Nanobody design against a prolyl 4-hydroxylase alpha subunit domain

This site asks a binder to cover a surface that is largely polar and carries both kinds of charge. It holds several arginines, a few acidic side chains and only scattered nonpolar ones, and any charged group that loses its water on burial needs a new partner in return. The target is a prolyl 4-hydroxylase alpha subunit domain-containing protein from the PX clade.

Target sequence: MCSSAIRVDVIHNNHNKRLATSIDGLLSPRECAAWIRYGEGQGFERSFHRQTSEMAHRDNGRITLHSADVAAAVFARVGKFVPANMGGRRPLACNSNIRIYRYAVGQRFGKHIDESVDDENGLTSQWTVLIYLNGGGEGGGGAAAGGASGSKKKGRSDGGGAFAGAGEEGAPLRGGETVFYKGNYGDKVAASFSPRQGACLVHGHGQQCLLHEGAAVTSGVKYLLRTDVMYG

Starting nanobody (VHH): EVQLVESGGGLVQPGGSLRLSCAASGRTSIIGFMGWFRQAPGQEREFVALISLSSGKTDYSDSAKGRFTISRDNAKNTVYLQMNSLKPEDTGVYFCAAYHKKIHDEEYWGQGTQVTVSS

A model of the two together, with the target as the first chain:
Amino acid sequence: MCSSAIRVDVIHNNHNKRLATSIDGLLSPRECAAWIRYGEGQGFERSFHRQTSEMAHRDNGRITLHSADVAAAVFARVGKFVPANMGGRRPLACNSNIRIYRYAVGQRFGKHIDESVDDENGLTSQWTVLIYLNGGGEGGGGAAAGGASGSKKKGRSDGGGAFAGAGEEGAPLRGGETVFYKGNYGDKVAASFSPRQGACLVHGHGQQCLLHEGAAVTSGVKYLLRTDVMYG
Amino acid sequence: EVQLVESGGGLVQPGGSLRLSCAASGRTSIIGFMGWFRQAPGQEREFVALISLSSGKTDYSDSAKGRFTISRDNAKNTVYLQMNSLKPEDTGVYFCAAYHKKIHDEEYWGQGTQVTVSS
């Protein structure tokens, strides 16, 4: 039986019905924590680009992992949530070029459109797959912050003491929403998706992609795993 | 894959000029943008200039505006950075960057060329 899914209906126009979908529980909390530990163990490389007239602002830590096995595992879980047919082509795989992102306080990815691209095998990317590895709770945080604090919360004490005492990166994740925009100037919010551990956001490429951004992180650290659904 | 090779760095007096070059090779057809970043010792890499290979439109950092000019020679897959009125604050390693024309988070870097501005 599939995990529960929550849909985000971002845009409906006369020719395109759905531009984004969210799915809760695509990865388990244990899987998410393992990905965070893997990323911190490898070390994230800062990827920074200021906004220009042609390129969006981008500031994050990045790891590129080339893995057909990971792509296949993600595709097995996400493939049923994308259209079975787009212009006569079918979803066949996820992109094996897996990106893991880390956003510290103040880091963000400015407004942009995700474009469809062809790979060397003749497949074309049609959907971004974003998996939030953390977020959605007051004690939730990255592996770097998570140490022993979780064990002290067994009794579900009052809300005032639930927060771990770690430094700024150990604080609960705040900010970092994926925000979609509408209107001729791209200045009106169409939808906003807050990070939740294990949740997946799937949104279209090209004509099926709204202008969107990863809003600045204001507390804690945000971790993402990204791939694409490839059609052929 | 894309390879980038910088040249033209060196030692120059304040007020002087240098012209950096960055030649791209390999799968150059996927490159949409090229530019320059610099890094002083103990500092983070900072943006200097960017040019679109298709349109020729340019963008500059505040510190580069009015002193530096980025240009392109598409036939040679090369971009240039003309640096005038150099200041000691311009000292650092200058890296060429190339960006995929459609994939926002795919970029390539050169090894860097040293620029030193000192009296």

All structures and binding effects here come from a computer model of the interface, and none is measured. Residues are numbered sequentially along each chain, without an antibody numbering scheme. Each design is made from and compared with the template, meaning the best design so far.

1. Binder Ser55 to Thr alters a CDR2 residue that hydrogen bonds to target Glu54. With this replacement in place, the binder is predicted to bind about as well as before, and the template stays. Thr55 makes no lasting contact with the target, which suggests that the serine's hydrogen bond is worth little here.

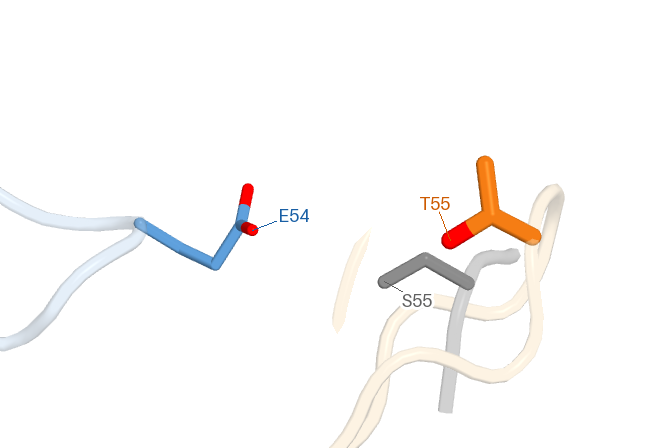
Binder Ser55 to Thr beside target Glu54, with the old side chain in gray, the new one in orange and the target in blue. Here and below, any dashes link polar atoms that lie close in one sampled model; only those that persist from model to model count as bonds in the text.

2. Binder Asp59 to Lys reverses a charge in CDR2, where the aspartate rests against target Thr52 and hydrogen bonds to both the backbone and side chain of target Ser53. The modelled hold on the target is looser, so Asp59 stays. The variant cannot be placed reliably on the target. A carboxylate accepts hydrogen bonds at short reach, and a long, positive donor probably cannot stand in for it.

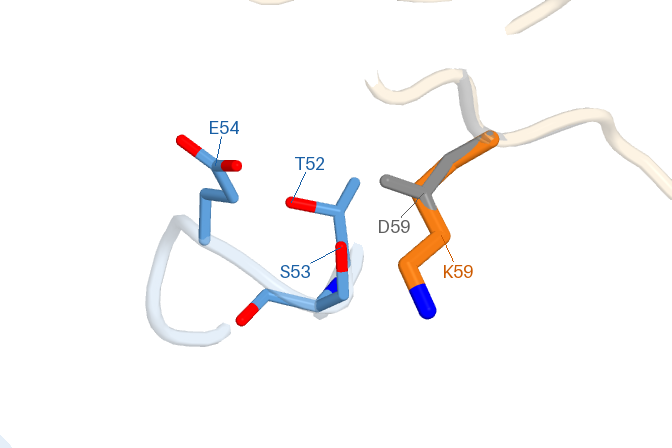
Binder Asp59 to Lys, laid onto the template's pose, with target Thr52, Ser53 and Glu54.

3. Binder Leu50 to Ser shortens a CDR2 side chain that lies against target Thr52 and Met55. The predicted effect on binding is neutral, and the template is unchanged. Ser50 has no steady partner, and the hydrogen bond from binder Ser55 to target Glu54 also disappears. Neither that bond nor the leucine's packing appears essential.

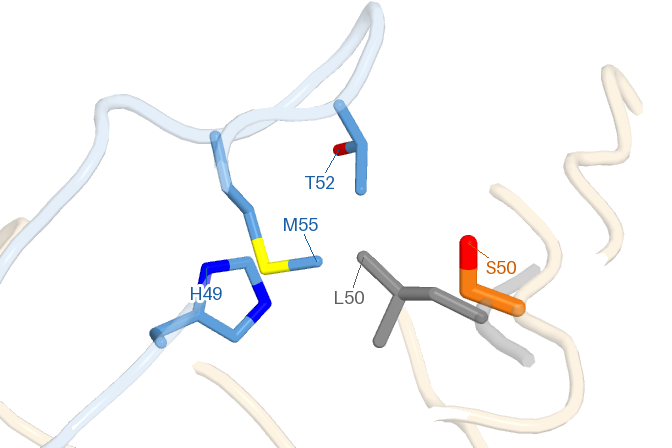
Binder Leu50 to Ser with target His49, Thr52 and Met55.

4. Binder Leu50 to Arg puts a long, charged side chain in place of the same leucine, next to target Thr52 and Met55. With arginine there, the binder is expected to bind worse, and the replacement is dropped. No dependable pose emerges. Since serine is tolerated, the likely trouble is the added bulk or charge more than the loss of leucine.

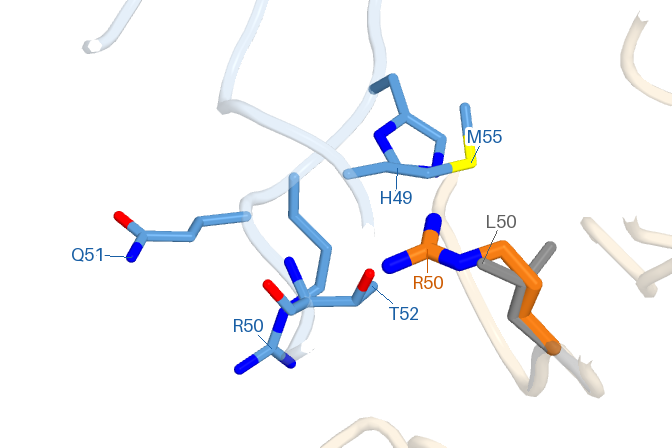
Binder Leu50 to Arg, laid onto the template's pose, with target His49, Arg50, Gln51, Thr52 and Met55.

5. Binder Phe33 to Leu and Tyr99 to Val are made together. Phe33 in CDR1 contacts target Glu54 and Met55, while Tyr99 in CDR3 contacts target His49 and Met55. The computed hold is looser, and neither replacement is kept. The new contacts are uncertain. Removing both rings may leave target Met55 poorly covered, but the loss cannot be assigned to either replacement alone.

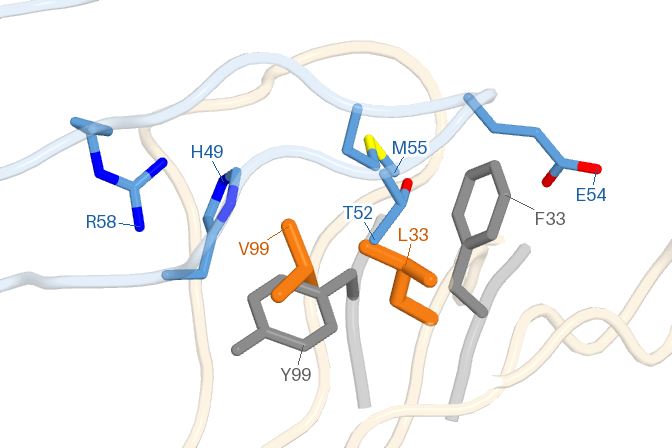
Binder Phe33 to Leu and Tyr99 to Val with target His49, Thr52, Glu54, Met55 and Arg58.

6. Binder Asp105 to Asn swaps a CDR3 carboxylate for an amide. The aspartate forms a salt bridge with target Arg99, hydrogen bonds to target Tyr101, leans on target Arg58 and bonds through its backbone to target Arg62. The predicted effect is strongly negative, and Asp105 stays. The model finds no convincing arrangement for the complex. Because asparagine is nearly the same size, the result points to the negative charge as what this arginine-rich patch needs.

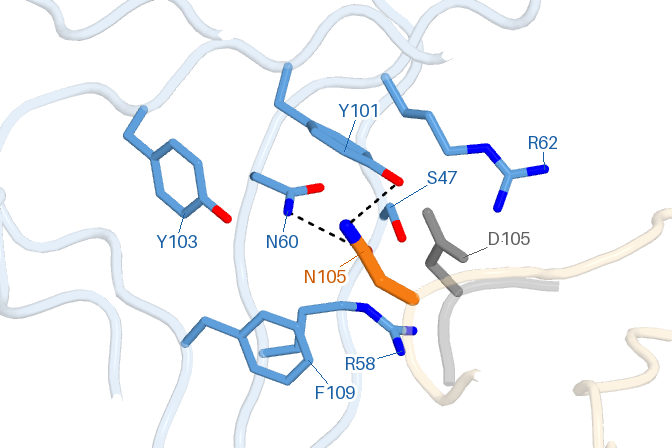
Binder Asp105 to Asn among target residues including Arg58, Arg62 and Tyr101.

7. Binder Ser55 to His places a ring where the CDR2 hydroxyl bonds to target Glu54. With histidine in place, modelled binding is about the same, so the template keeps serine. His55 only grazes Glu54, binder Ser52 loses its hydrogen bond to that residue, and binder Glu106 gains a salt bridge with target Arg99. These shifts may cancel, or each may be minor.

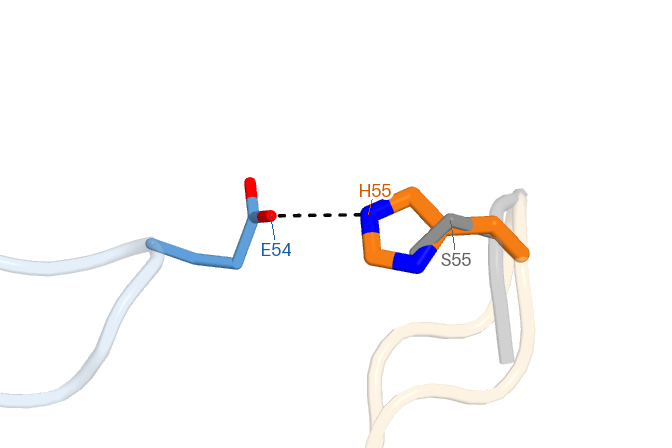
Binder Ser55 to His beside target Glu54.

8. Binder Glu107 to Leu makes a CDR3 position nonpolar. The glutamate hydrogen bonds to target Ser47 and forms salt bridges with target Arg58 and Arg62. The predicted hold is far looser, and the template stands. There is no trustworthy pose to inspect, but leucine can supply none of these polar interactions and probably leaves the arginines short of a counter-charge.

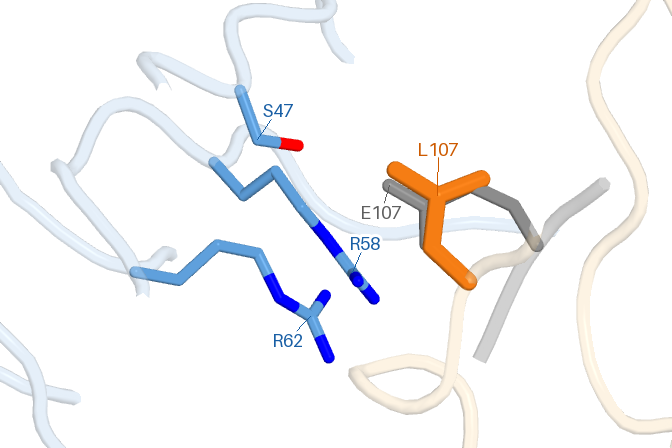
Binder Glu107 to Leu with target Ser47, Arg58 and Arg62.

9. Binder Glu107 to Asp takes one methylene out of the side chain that reaches target Ser47, Arg58 and Arg62. The computed effect on binding is positive, and this design becomes the template. Asp107 retains only the salt bridge with Arg62, so the contacts do not explain the gain. One possibility is that the shorter acid supplies the charge while giving up less freedom of motion.

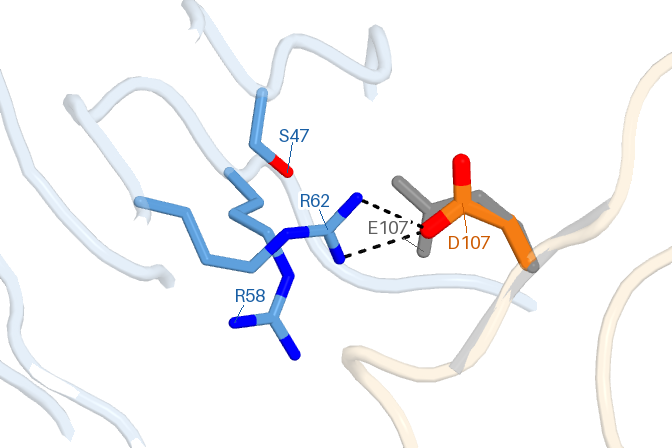
Binder Glu107 to Asp with target Ser47, Arg58 and Arg62.

10. Binder Ser52 to Arg is paired with Asp107 to Pro. Ser52 in CDR2 hydrogen bonds to target Glu54, and Asp107 pairs with target Arg62. With both replacements, the binder is predicted to bind far worse, and neither is carried forward. Its position on the target is unresolved. Losing the acid at 107 would fit design 8, although proline's backbone constraint or the bulky Arg52 could also be responsible.

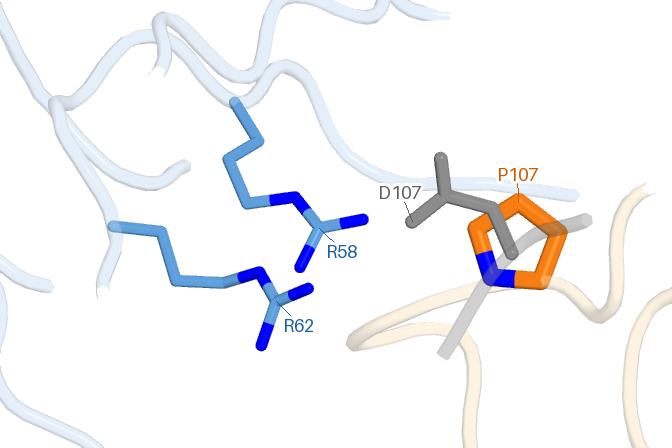
Binder Asp107 to Pro with target Arg58 and Arg62.

11. Binder Ser55 to Thr is made on the Asp107 template, where the serine only brushes target Glu54. The modelled hold is neither tighter nor looser, and serine stays. Thr55 touches Glu54 just as lightly, so its extra methyl group seems to find nothing useful to do.

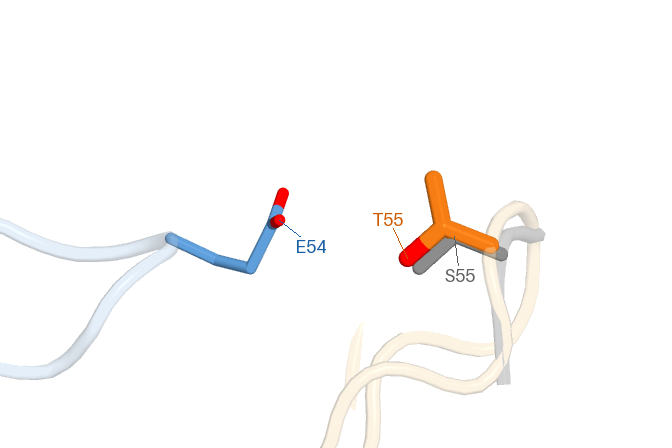
Binder Ser55 to Thr beside target Glu54.

12. Binder Phe33 to Val comes with Ile103 to Arg. Phe33 lies against target Glu54 and Met55, and Ile103 in CDR3 against target Val117. The predicted effect is positive, and both replacements enter the template. Arg103 forms a salt bridge with target Asp228, though it also sits near the like charge of target Arg226, and Val33 keeps the Glu54 contact. Elsewhere, binder Ser52 settles against target Glu54, binder His104 trades target His112 for Met55, and the backbone of binder Asp105 gains a hydrogen bond to target Arg99. Binder Leu50 loses touch with target Thr52 and Met55. The new salt bridge is a plausible source of the gain, but neither replacement is tested alone.

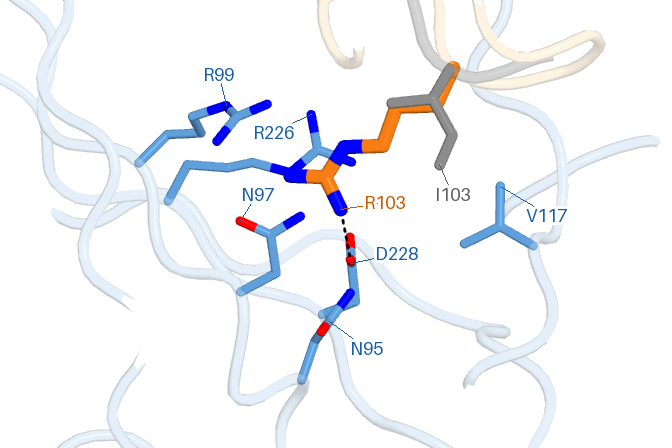
Binder Ile103 to Arg among target residues including Val117, Arg226 and Asp228.

13. Binder Ser55 to Thr is made on the template carrying Val33 and Arg103, where the serine again has only slight contact with target Glu54. With threonine in place, expected binding is much the same, and the template is retained. The contact remains marginal, consistent with a tolerant position at the edge of the interface.

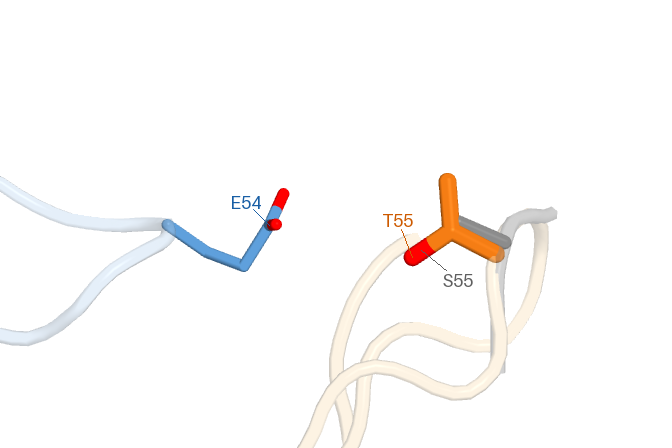
Binder Ser55 to Thr next to target Glu54.

14. Binder Ser52 to Gly removes a CDR2 side chain that rests on target Glu54. The predicted hold is tighter, and this design becomes the template. Gly52 hardly meets Glu54, while binder Ser55 regains its hydrogen bond to it. Glycine may give the loop room or flexibility to settle better. The restored bond is a doubtful explanation by itself, since earlier designs lose it at no evident cost.

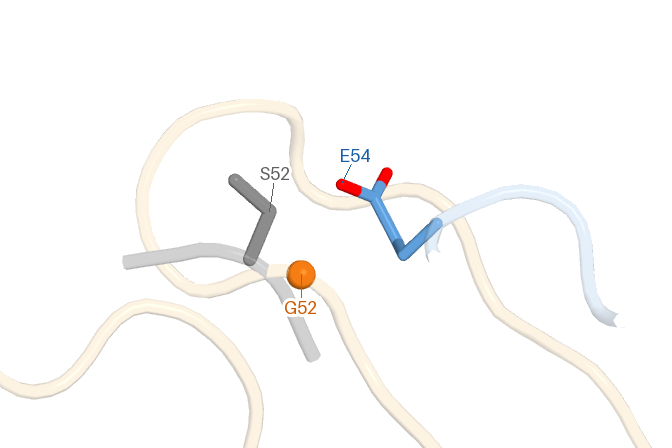
Binder Ser52 to Gly beside target Glu54.

The best design overall is design 14, which carries Phe33 to Val, Ser52 to Gly, Ile103 to Arg and Glu107 to Asp. It is predicted to bind far better than the starting nanobody, with moderate confidence in the modelled interface.

Final sequence: EVQLVESGGGLVQPGGSLRLSCAASGRTSIIGVMGWFRQAPGQEREFVALIGLSSGKTDYSDSAKGRFTISRDNAKNTVYLQMNSLKPEDTGVYFCAAYHKKRHDEDYWGQGTQVTVSS

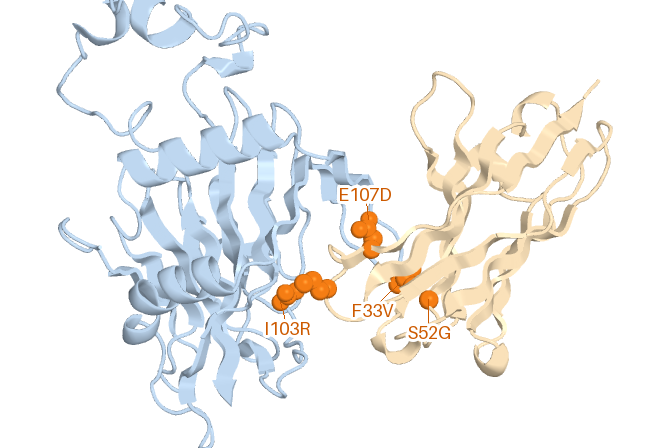
The whole final complex, with the target in pale blue, the binder in pale orange and the side chains that differ from the start as orange spheres.

The predictions favor, above all, acidic CDR3 side chains facing the target's arginines. Binder position 105 wants a carboxylate toward target Arg99 and Tyr101, and position 107 wants one toward target Arg62, with aspartate preferred to glutamate. Binder Arg103, which reaches target Asp228, is favored in combination with Val33. In the final model, binder Val33 and Tyr99 both lie against target Met55, as does binder His104.

Along target Thr52 to Met55, the predictions favor a short hydrogen-bond acceptor, aspartate, at binder position 59 and glycine at 52. Binder position 55 accepts serine, threonine or histidine, and position 50 accepts leucine or serine. Framework contacts, such as binder Glu44 with target Arg46 and binder Phe47 with target Arg50, persist but are untested. The changes to avoid in the binder are neutralizing 105 or 107, placing lysine at 59 or arginine at 50, and exchanging the rings at 33 and 99 for smaller aliphatic side chains together.